User: The target is a DciA family protein from Burkholderiales.

Target sequence: MSITLKTPMNMQQAMHGSPMLAQLMRMAEETRACMAVIRPLLPAALRGAVRPGPMQDGTWCLLIAHTAAAAKLRQLAPALLAALRAKGHEVQTLRFKVQPPPDSKIQEKTRWP

Starting nanobody, numbered sequentially along the chain: EVQLVESGGGVVQPGGSLRLSCAASGFTVSGAPLYWYRQAAGIERELIASISSGGSTSYVDSVKGRFTISRDNSENTMYLQMNSLRAEDTGLYYCAAAVSNFRGNTTSFYWGQGTLVTVSS

This is the structural model for those sequences.
């Protein structure tokens, strides 16, 4: 008894037939949608300092370039959460993690203004 | 554990008044921004009033001058005084809080269960 006669799936069919890949695509789209909601609420000076991080179990991590930006962002967190909830997003918690940009070799902490 | 419990909803005539209460536990209301939302049947919740940790208040135009948000730190409770009620004010009223964990750099948004306000002629 054999069931080896199987038509090869094309790339698009393989993507849609994988539960794991479909879940990752939904999570990426949700993160993108959430970022679109909060980005207009950020002062222009902060927009370049905030990157979307992972979202899991109602917690959304935002990656922040430096501590000064993180301090300002914490003051905005209630408004950001309220806006996300008003748009129907299931984000209960914002976590702020300071993570300098990958190319940060020229940043200096040796001098105070 | 953070909890918010609304009370004070009921049936009232147009032009009447109600005071909603939101009793908080698991955090102090003086340290958190607090909100009232309402949800009419078949539509998404809308923010109608807020009070900052510093006491600054904000209202949507449709309730400005009629509704007053306030906080009683000694009772760990927030209130919504609703005057001059109209039929369009009918809906579920939710309190909410954005509670920050200083050490973890996290802010969590908590809702109450909602209290029903019916304004019927």
């Amino acid at each position: 008894m054999s069931i080896t006669l199987k038509t090869p799936m094309n790339m698009q069919q393989a993507m849609h037939g994988s539960p794991m890949l479909a879940q990752l695509m939904r999570m990426a789209e949700e993160t993108r949608a959430c970022m679109a909601v909060i980005r207009p609420l950020l002062p222009a000076a902060l927009r370049g300092a905030v990157r979307p991080g992972p979202m899991q179990d109602g917690t959304w991590c935002l990656l922040i370039a430096h501590t000064a930006a993180a301090a300002k962002l914490r003051q905005l967190a209630p408004a950001l959460l309220a806006a996300l909830r008003a748009k129907g997003h299931e984000v209960q918690t914002l976590r702020f993690k300071v993570q300098p940009p990958p190319d940060s070799k020229i940043q200096e902490k040796t001098r105070w203004p | 554990e953070v909890q918010l419990v609304e009370s004070g909803g009921g049936v009232v005539q147009p032009g009447g008044s109600l005071r909603l209460s939101c009793a908080a536990s698991g955090f102090t209301v003086s340290g958190a921004p607090l909100y009232w939302y309402r949800q009419a049947a078949g539509i998404e919740r809308e923010l109608i009033a807020s009070i900052s940790s510093g006491g600054s208040t904000s209202y949507v135009d449709s309730v400005k001058g009629r509704f007053t948000i306030s906080r009683d730190n000694s009772e760990n409770t927030m209130y919504l005084q609703m005057n001059s009620l109209r039929a369009e004010d009918t809906g579920l009223y939710y309190c909410a809080a954005a509670v920050s964990n200083f050490r973890g750099n996290t802010t969590s948004f908590y809702w109450g269960q909602g209290t029903l306000v019916t304004v019927s002629s």

Reply: Every structure and binding change discussed here comes from a computational assessment of predicted interfaces, not from measurement.

User: N105Q lengthens an amide side chain in the binder's CDR3 loop. Does it help, hurt, or make no difference?

Reply: Asn105 has no assignable contacts, because the starting design has no reliable placement on the target. The swap is predicted to hurt. Gln105 leaves the placement uncertain, so the structure offers no explanation. The starting design remains the parent, the best sequence so far.

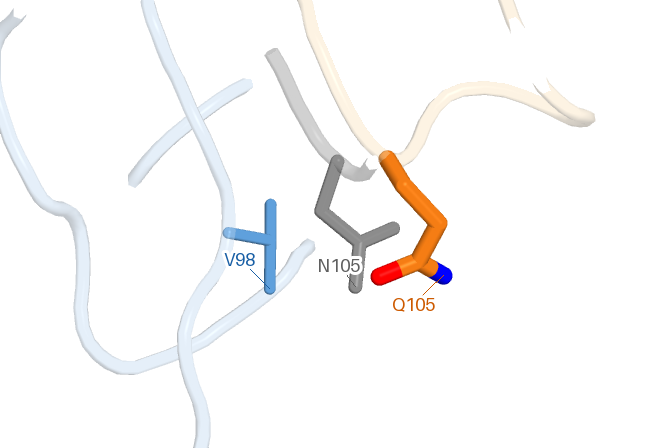
N105Q near target Val98, with the parent overlaid on the variant's pose, the old side chain in gray, the new one in orange and target residues in blue. Only one of the repeated predictions is pictured each time, with dashes for its possible hydrogen bonds; some don't hold up in repeat predictions, and the text doesn't count them.

User: A98W puts a large aromatic ring at the binder's Ala98, a CDR3 residue with no defined partner. Is binding better or worse than the parent's?

Reply: Worse, by prediction. The added bulk brings no dependable docking arrangement, and the binder keeps Ala98.

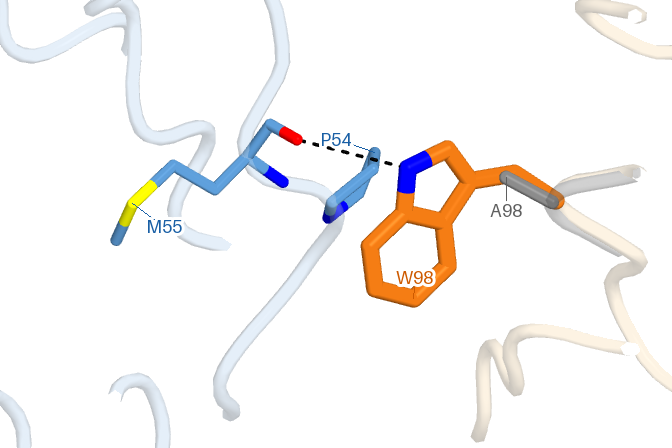
A98W with target Pro54 and Met55, the parent superimposed on the variant's pose.

User: I only have budget for variants that improve binding. Does T107N qualify? It replaces a CDR3 threonine whose contacts are also unknown.

Reply: It doesn't; predicted binding goes down. Asparagine is more polar and lacks threonine's beta branch, but the complex is too uncertain to show whether either matters.

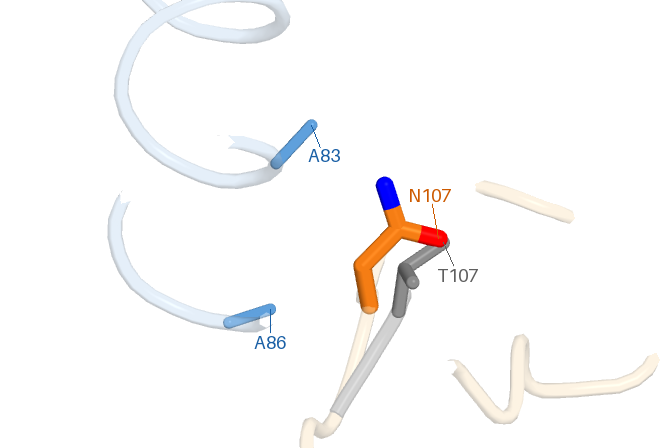
T107N with target Ala83 and Ala86, the parent overlaid on the variant's pose.

User: The binder's neighbouring Thr106 has no established contacts either. What consequence does T106I have?

Reply: Modelled binding becomes weaker. Isoleucine keeps the branching and drops the hydroxyl, but with the binder still unsettled, the cause is unclear.

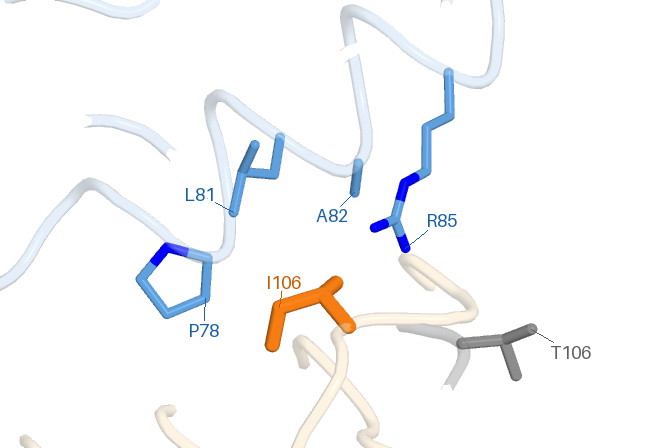
T106I with target Pro78, Leu81, Ala82 and Arg85, the parent aligned to the variant's pose.

User: F109Y adds a hydroxyl to Phe109 in CDR3, whose partners are undetermined. True or false: this variant binds less tightly than the parent.

Reply: True, it is predicted to bind less tightly. No trustworthy interface emerges to say why.

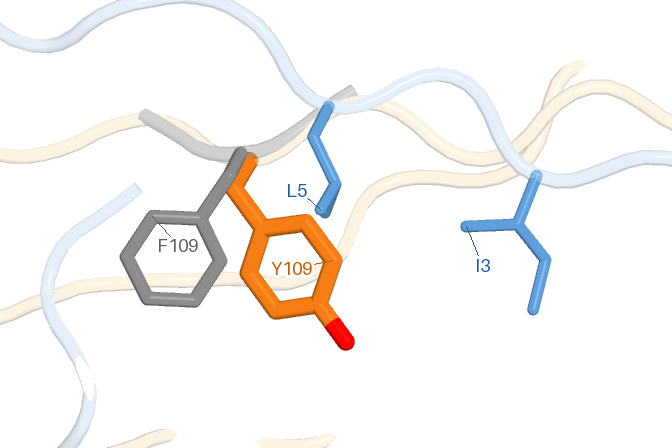
F109Y with target Ile3 and Leu5, the parent superimposed on the variant's pose.

User: Back at the binder's Thr106, still without known partners, rate T106W: helps, hurts, or neutral?

Reply: It hurts in the model, and the binding geometry stays unresolved. Neither hydrophobic replacement improves on threonine in this background, so the parent is still the starting design.

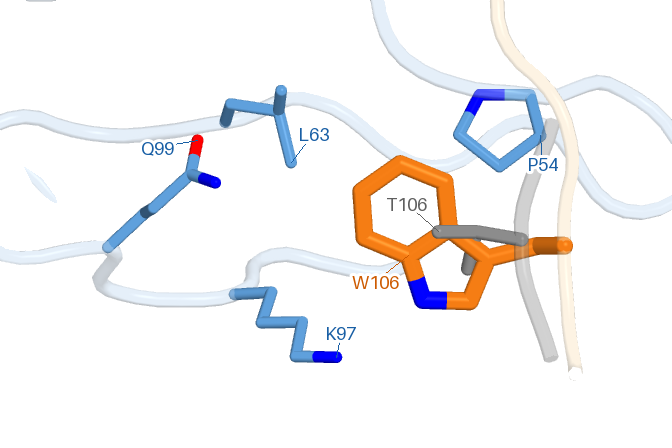
T106W with target Pro54, Leu63, Lys97 and Gln99, the parent overlaid on the variant's pose.

User: G104E puts an acidic side chain on CDR3's Gly104, which has no assignable contacts. Tell me whether it leaves binding better or worse.

Reply: Far better, according to the prediction. The binder now docks confidently, with its Glu104 just grazing target Arg95 on a beta strand. Attraction between opposite charges may help position CDR3, and replacing flexible glycine may also favour an extended backbone. So light a contact does not explain the size of the gain by itself. G104E is carried forward in the new parent.

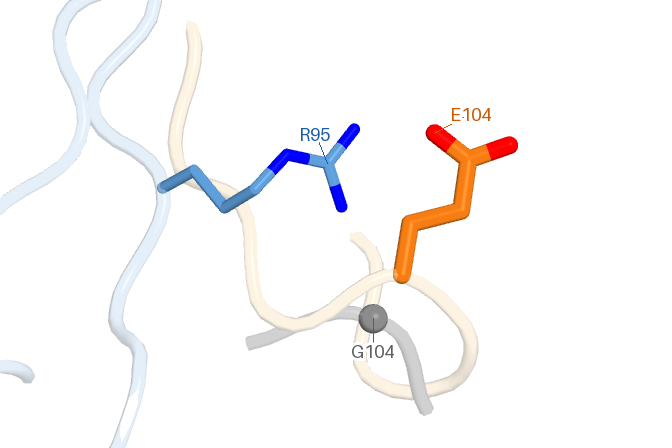
G104E beside target Arg95.

User: In this parent, the binder's Phe109 rests against Leu81, Ala82 and Arg85 on a target helix, and shares a backbone hydrogen bond with target Gln92. Does F109R earn a place in my budget?

Reply: It doesn't; expected binding drops sharply, and the binder no longer has a reliable placement. A charged side chain probably suits the nonpolar helix patch poorly, especially near the target's positive Arg85.

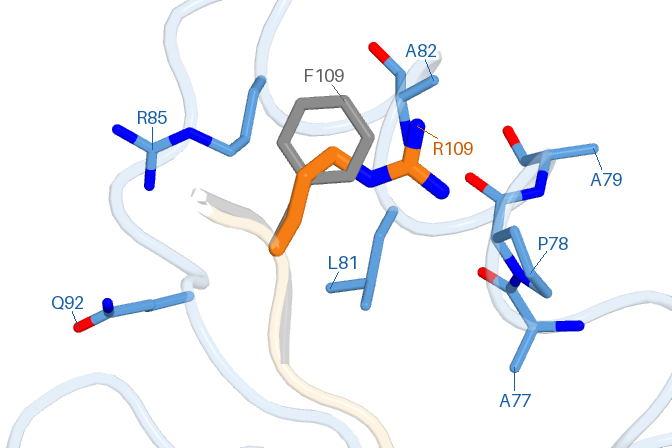
F109R overlaid on the parent's pose, with target residues including Leu81, Ala82, Arg85 and Gln92.

User: The binder's Thr107 touches target Ala77, Leu81 and Phe96, while its backbone pairs with that of target Leu94. What does T107V do to binding?

Reply: Predicted binding becomes stronger. Val107 keeps the backbone bond and the packing against Ala77 and Phe96, though not against Leu81. Valine has nearly threonine's shape with a methyl in place of the hydroxyl, so it likely avoids the cost of burying a polar group among hydrophobic residues. The parent now carries G104E and T107V.

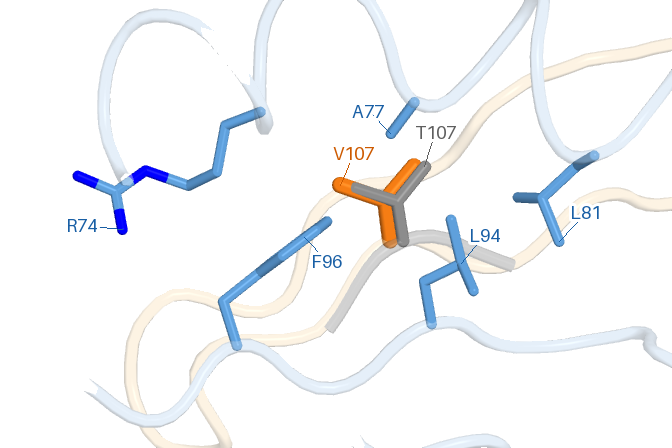
T107V among target Arg74, Ala77, Leu81, Leu94 and Phe96.

User: Pro33 in the binder's CDR1 only brushes target Pro78. True or false: P33L binds less tightly than the parent.

Reply: True, computed binding is weaker. Leu33 sits more fully against Pro78, and the binder's Val107 gains contact with it too, so the contacts don't account for the loss. Proline's rigidity may help hold CDR1 in a useful shape.

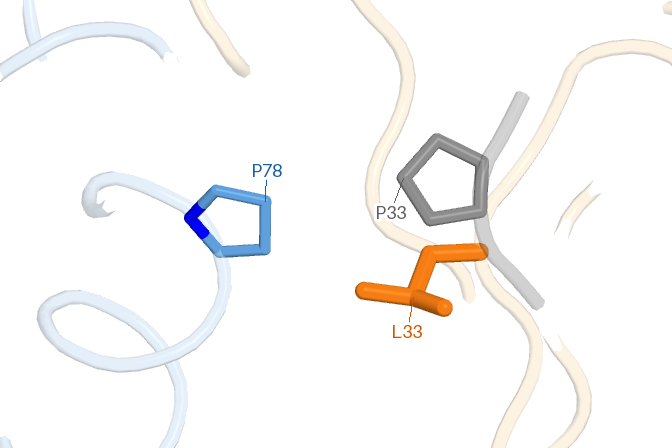
P33L next to target Pro78.

User: In the current parent, the binder's Phe109 packs only against target Leu81 and retains its backbone bond to target Gln92. How do you rate F109L?

Reply: It helps greatly in the prediction. Leu109 keeps both interactions and also reaches target Ala82, as does the binder's framework residue Trp111. A smaller, branched hydrophobe probably fits the helix better than a flat ring and lets its neighbours settle in. F109L joins G104E and T107V in the parent.

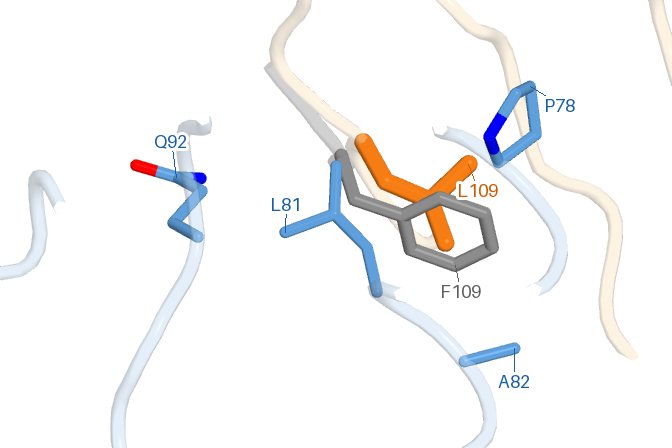
F109L with target Pro78, Leu81, Ala82 and Gln92.

User: Asn105 in CDR3 forms a backbone-to-backbone hydrogen bond with target Phe96. Is N105M better or worse than the parent?

Reply: Worse, as modelled. Met105 preserves that bond, but the binder's adjacent Thr106 loses its backbone hydrogen bond to target Arg74. Asparagine may support a local loop shape that methionine does not, so it stays.

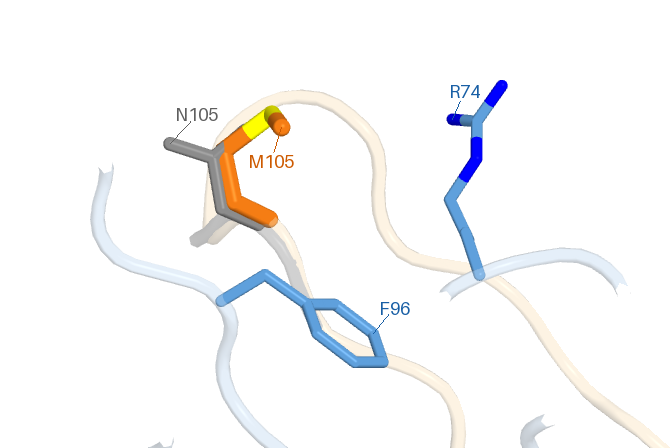
N105M with target Arg74 and Phe96.

User: Tyr35 in CDR1 lies against target Pro78. With my budget limited to improvements, does Y35F qualify?

Reply: It doesn't; predicted binding is about flat. Phe35 still lies against Pro78, which suggests that the ring supplies the contact and the hydroxyl adds little. The parent keeps tyrosine.

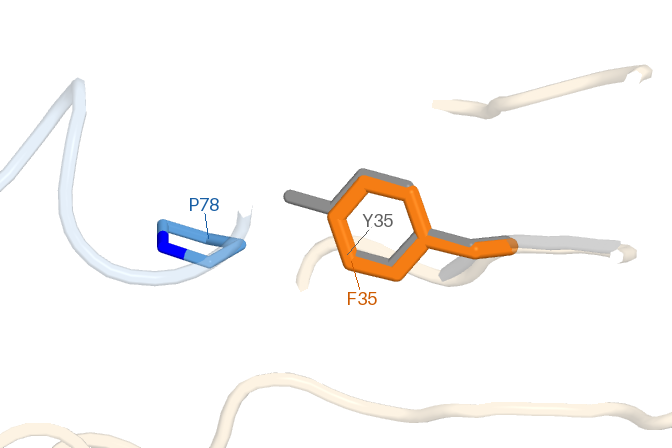
Y35F beside target Pro78.

User: What consequence does Y35V have, replacing that same binder ring over target Pro78 with a short, branched side chain?

Reply: Binding is predicted to become much weaker. The binder adopts a different pose, in which its Val35 meets target Leu24. Valine is probably too short to cover Pro78 as either aromatic residue does.

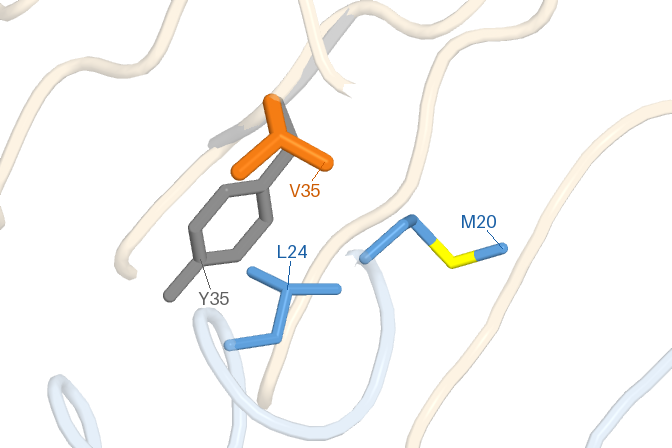
Y35V with target Met20 and Leu24, the parent aligned to the variant's pose.

User: Ser108 in CDR3 both nestles against target Thr93 and hydrogen-bonds to it. True or false: S108F loosens binding.

Reply: True, and the predicted loss is large. The variant cannot be placed on the target with confidence. Phenylalanine removes the hydrogen-bonding hydroxyl and may be too bulky beside the target strand, though this swap cannot separate the two effects.

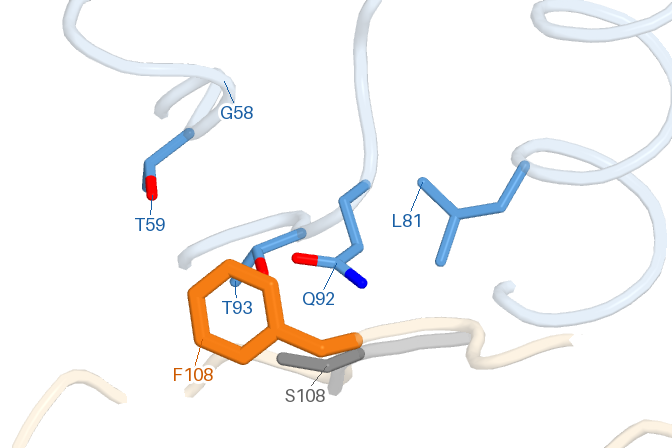
S108F overlaid on the parent's pose, with target Gly58, Thr59, Leu81, Gln92 and Thr93.

User: The binder's Leu109 contacts target Leu81 and Ala82, with its backbone bonded to target Gln92. Rate L109R: helps, hurts, or neutral?

Reply: It hurts predicted binding badly. Arg109 keeps Ala82 and the backbone bond but loses Leu81. Elsewhere, the binder's Tyr35, Tyr37 and Thr106 lose their packing against target Pro78, Ala82 and Leu94, respectively. New contacts, binder Pro33 against target Pro78 and a hydrogen bond from binder Asn105 to target Arg74, do not compensate. As with F109R, a long, charged side chain seems to unsettle the wider interface.

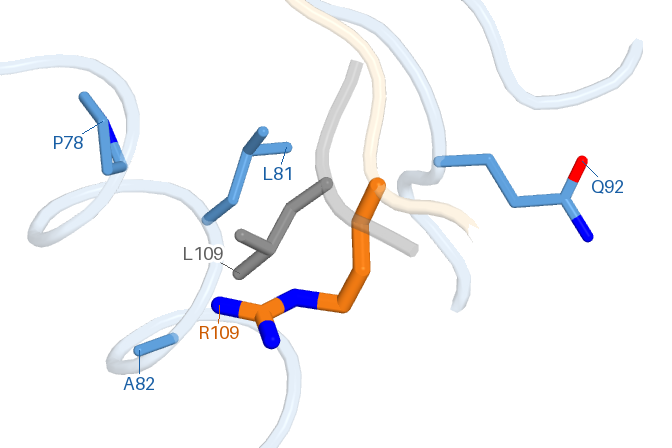
L109R with target Pro78, Leu81, Ala82 and Gln92.

User: L109Y puts a phenol ring where the binder's leucine meets target Leu81 and Ala82. Better or worse?

Reply: Far worse, by prediction. Tyr109 holds on to Leu81 and the backbone pairing, and extra hydrogen bonds form from its backbone to target Gln92 and from binder Asn105 to target Arg74. However, target Ala82 loses its packing with binder position 109 and with framework residues Tyr37 and Trp111. The ring plausibly props the framework away from the helix, consistent with leucine outperforming phenylalanine.

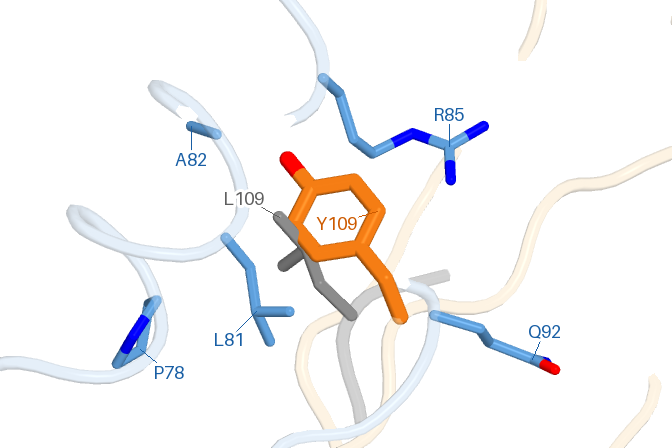
L109Y with target Pro78, Leu81, Ala82, Arg85 and Gln92.

User: L109S trades that same binder leucine, on target Leu81 and Ala82, for a small polar residue. Does it qualify for my budget?

Reply: It doesn't; computed binding goes down, though less steeply than with arginine or tyrosine. Ser109 still touches Leu81 and adds hydrogen bonds with target Gln92, but Ala82 again loses contact with this position and with the binder's Tyr37 and Trp111. Serine likely avoids crowding while leaving the hydrophobic patch underfilled. Leucine stays.

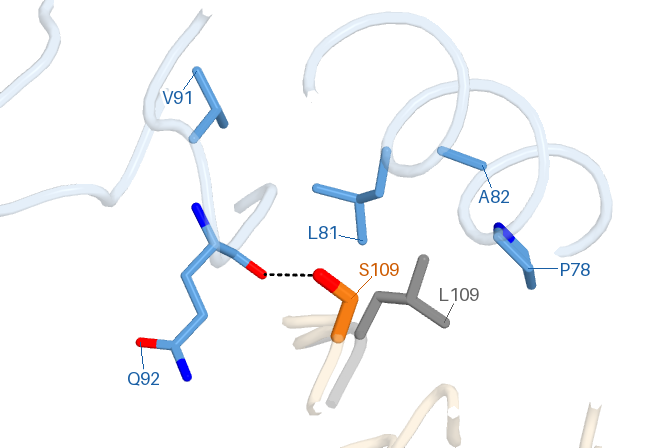
L109S with target Pro78, Leu81, Ala82, Val91 and Gln92.

User: Which variant ranks highest overall?

Reply: The one carrying G104E, T107V and F109L. It has a confidently modelled interface and is predicted to bind far better than the starting design.

Its sequence: EVQLVESGGGVVQPGGSLRLSCAASGFTVSGAPLYWYRQAAGIERELIASISSGGSTSYVDSVKGRFTISRDNSENTMYLQMNSLRAEDTGLYYCAAAVSNFRENTVSLYWGQGTLVTVSS

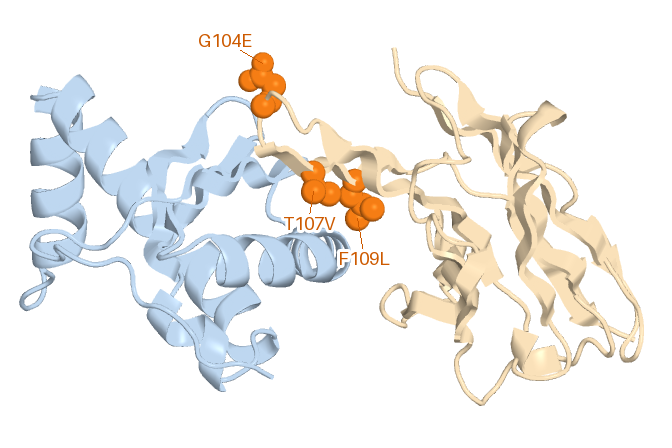
The whole final complex, with the target in pale blue, the binder in pale orange and the side chains from G104E, T107V and F109L as orange spheres.

User: What does this target want from a binder?

Reply: The predictions favour a CDR3 that runs alongside the target's strand while covering the adjacent helix. The backbones of binder Asn105, Val107 and Leu109 pair with target Phe96, Leu94 and Gln92, respectively.

Toward the helix, they favour compact aliphatic side chains: binder Val107 against target Arg74, Ala77 and the strand's Phe96, and binder Leu109 against target Leu81 and Ala82, leaving room for framework Tyr37 and Trp111 to reach Ala82. Binder position 35 does best with an aromatic ring over target Pro78, either tyrosine or phenylalanine.

Along the strand, they favour polar residues. Binder Glu104 forms a salt bridge with target Arg95 in the final model, the small Ser108 hydrogen-bonds to target Thr93, and asparagine is preferred to methionine at binder position 105.

On the binder, the predictions argue against arginine, aromatic rings or serine at 109, a bulky ring at 108, valine at 35 and leucine in place of Pro33. Extra hydrogen bonds do not rescue predicted binding in the variants that give up packing against the helix.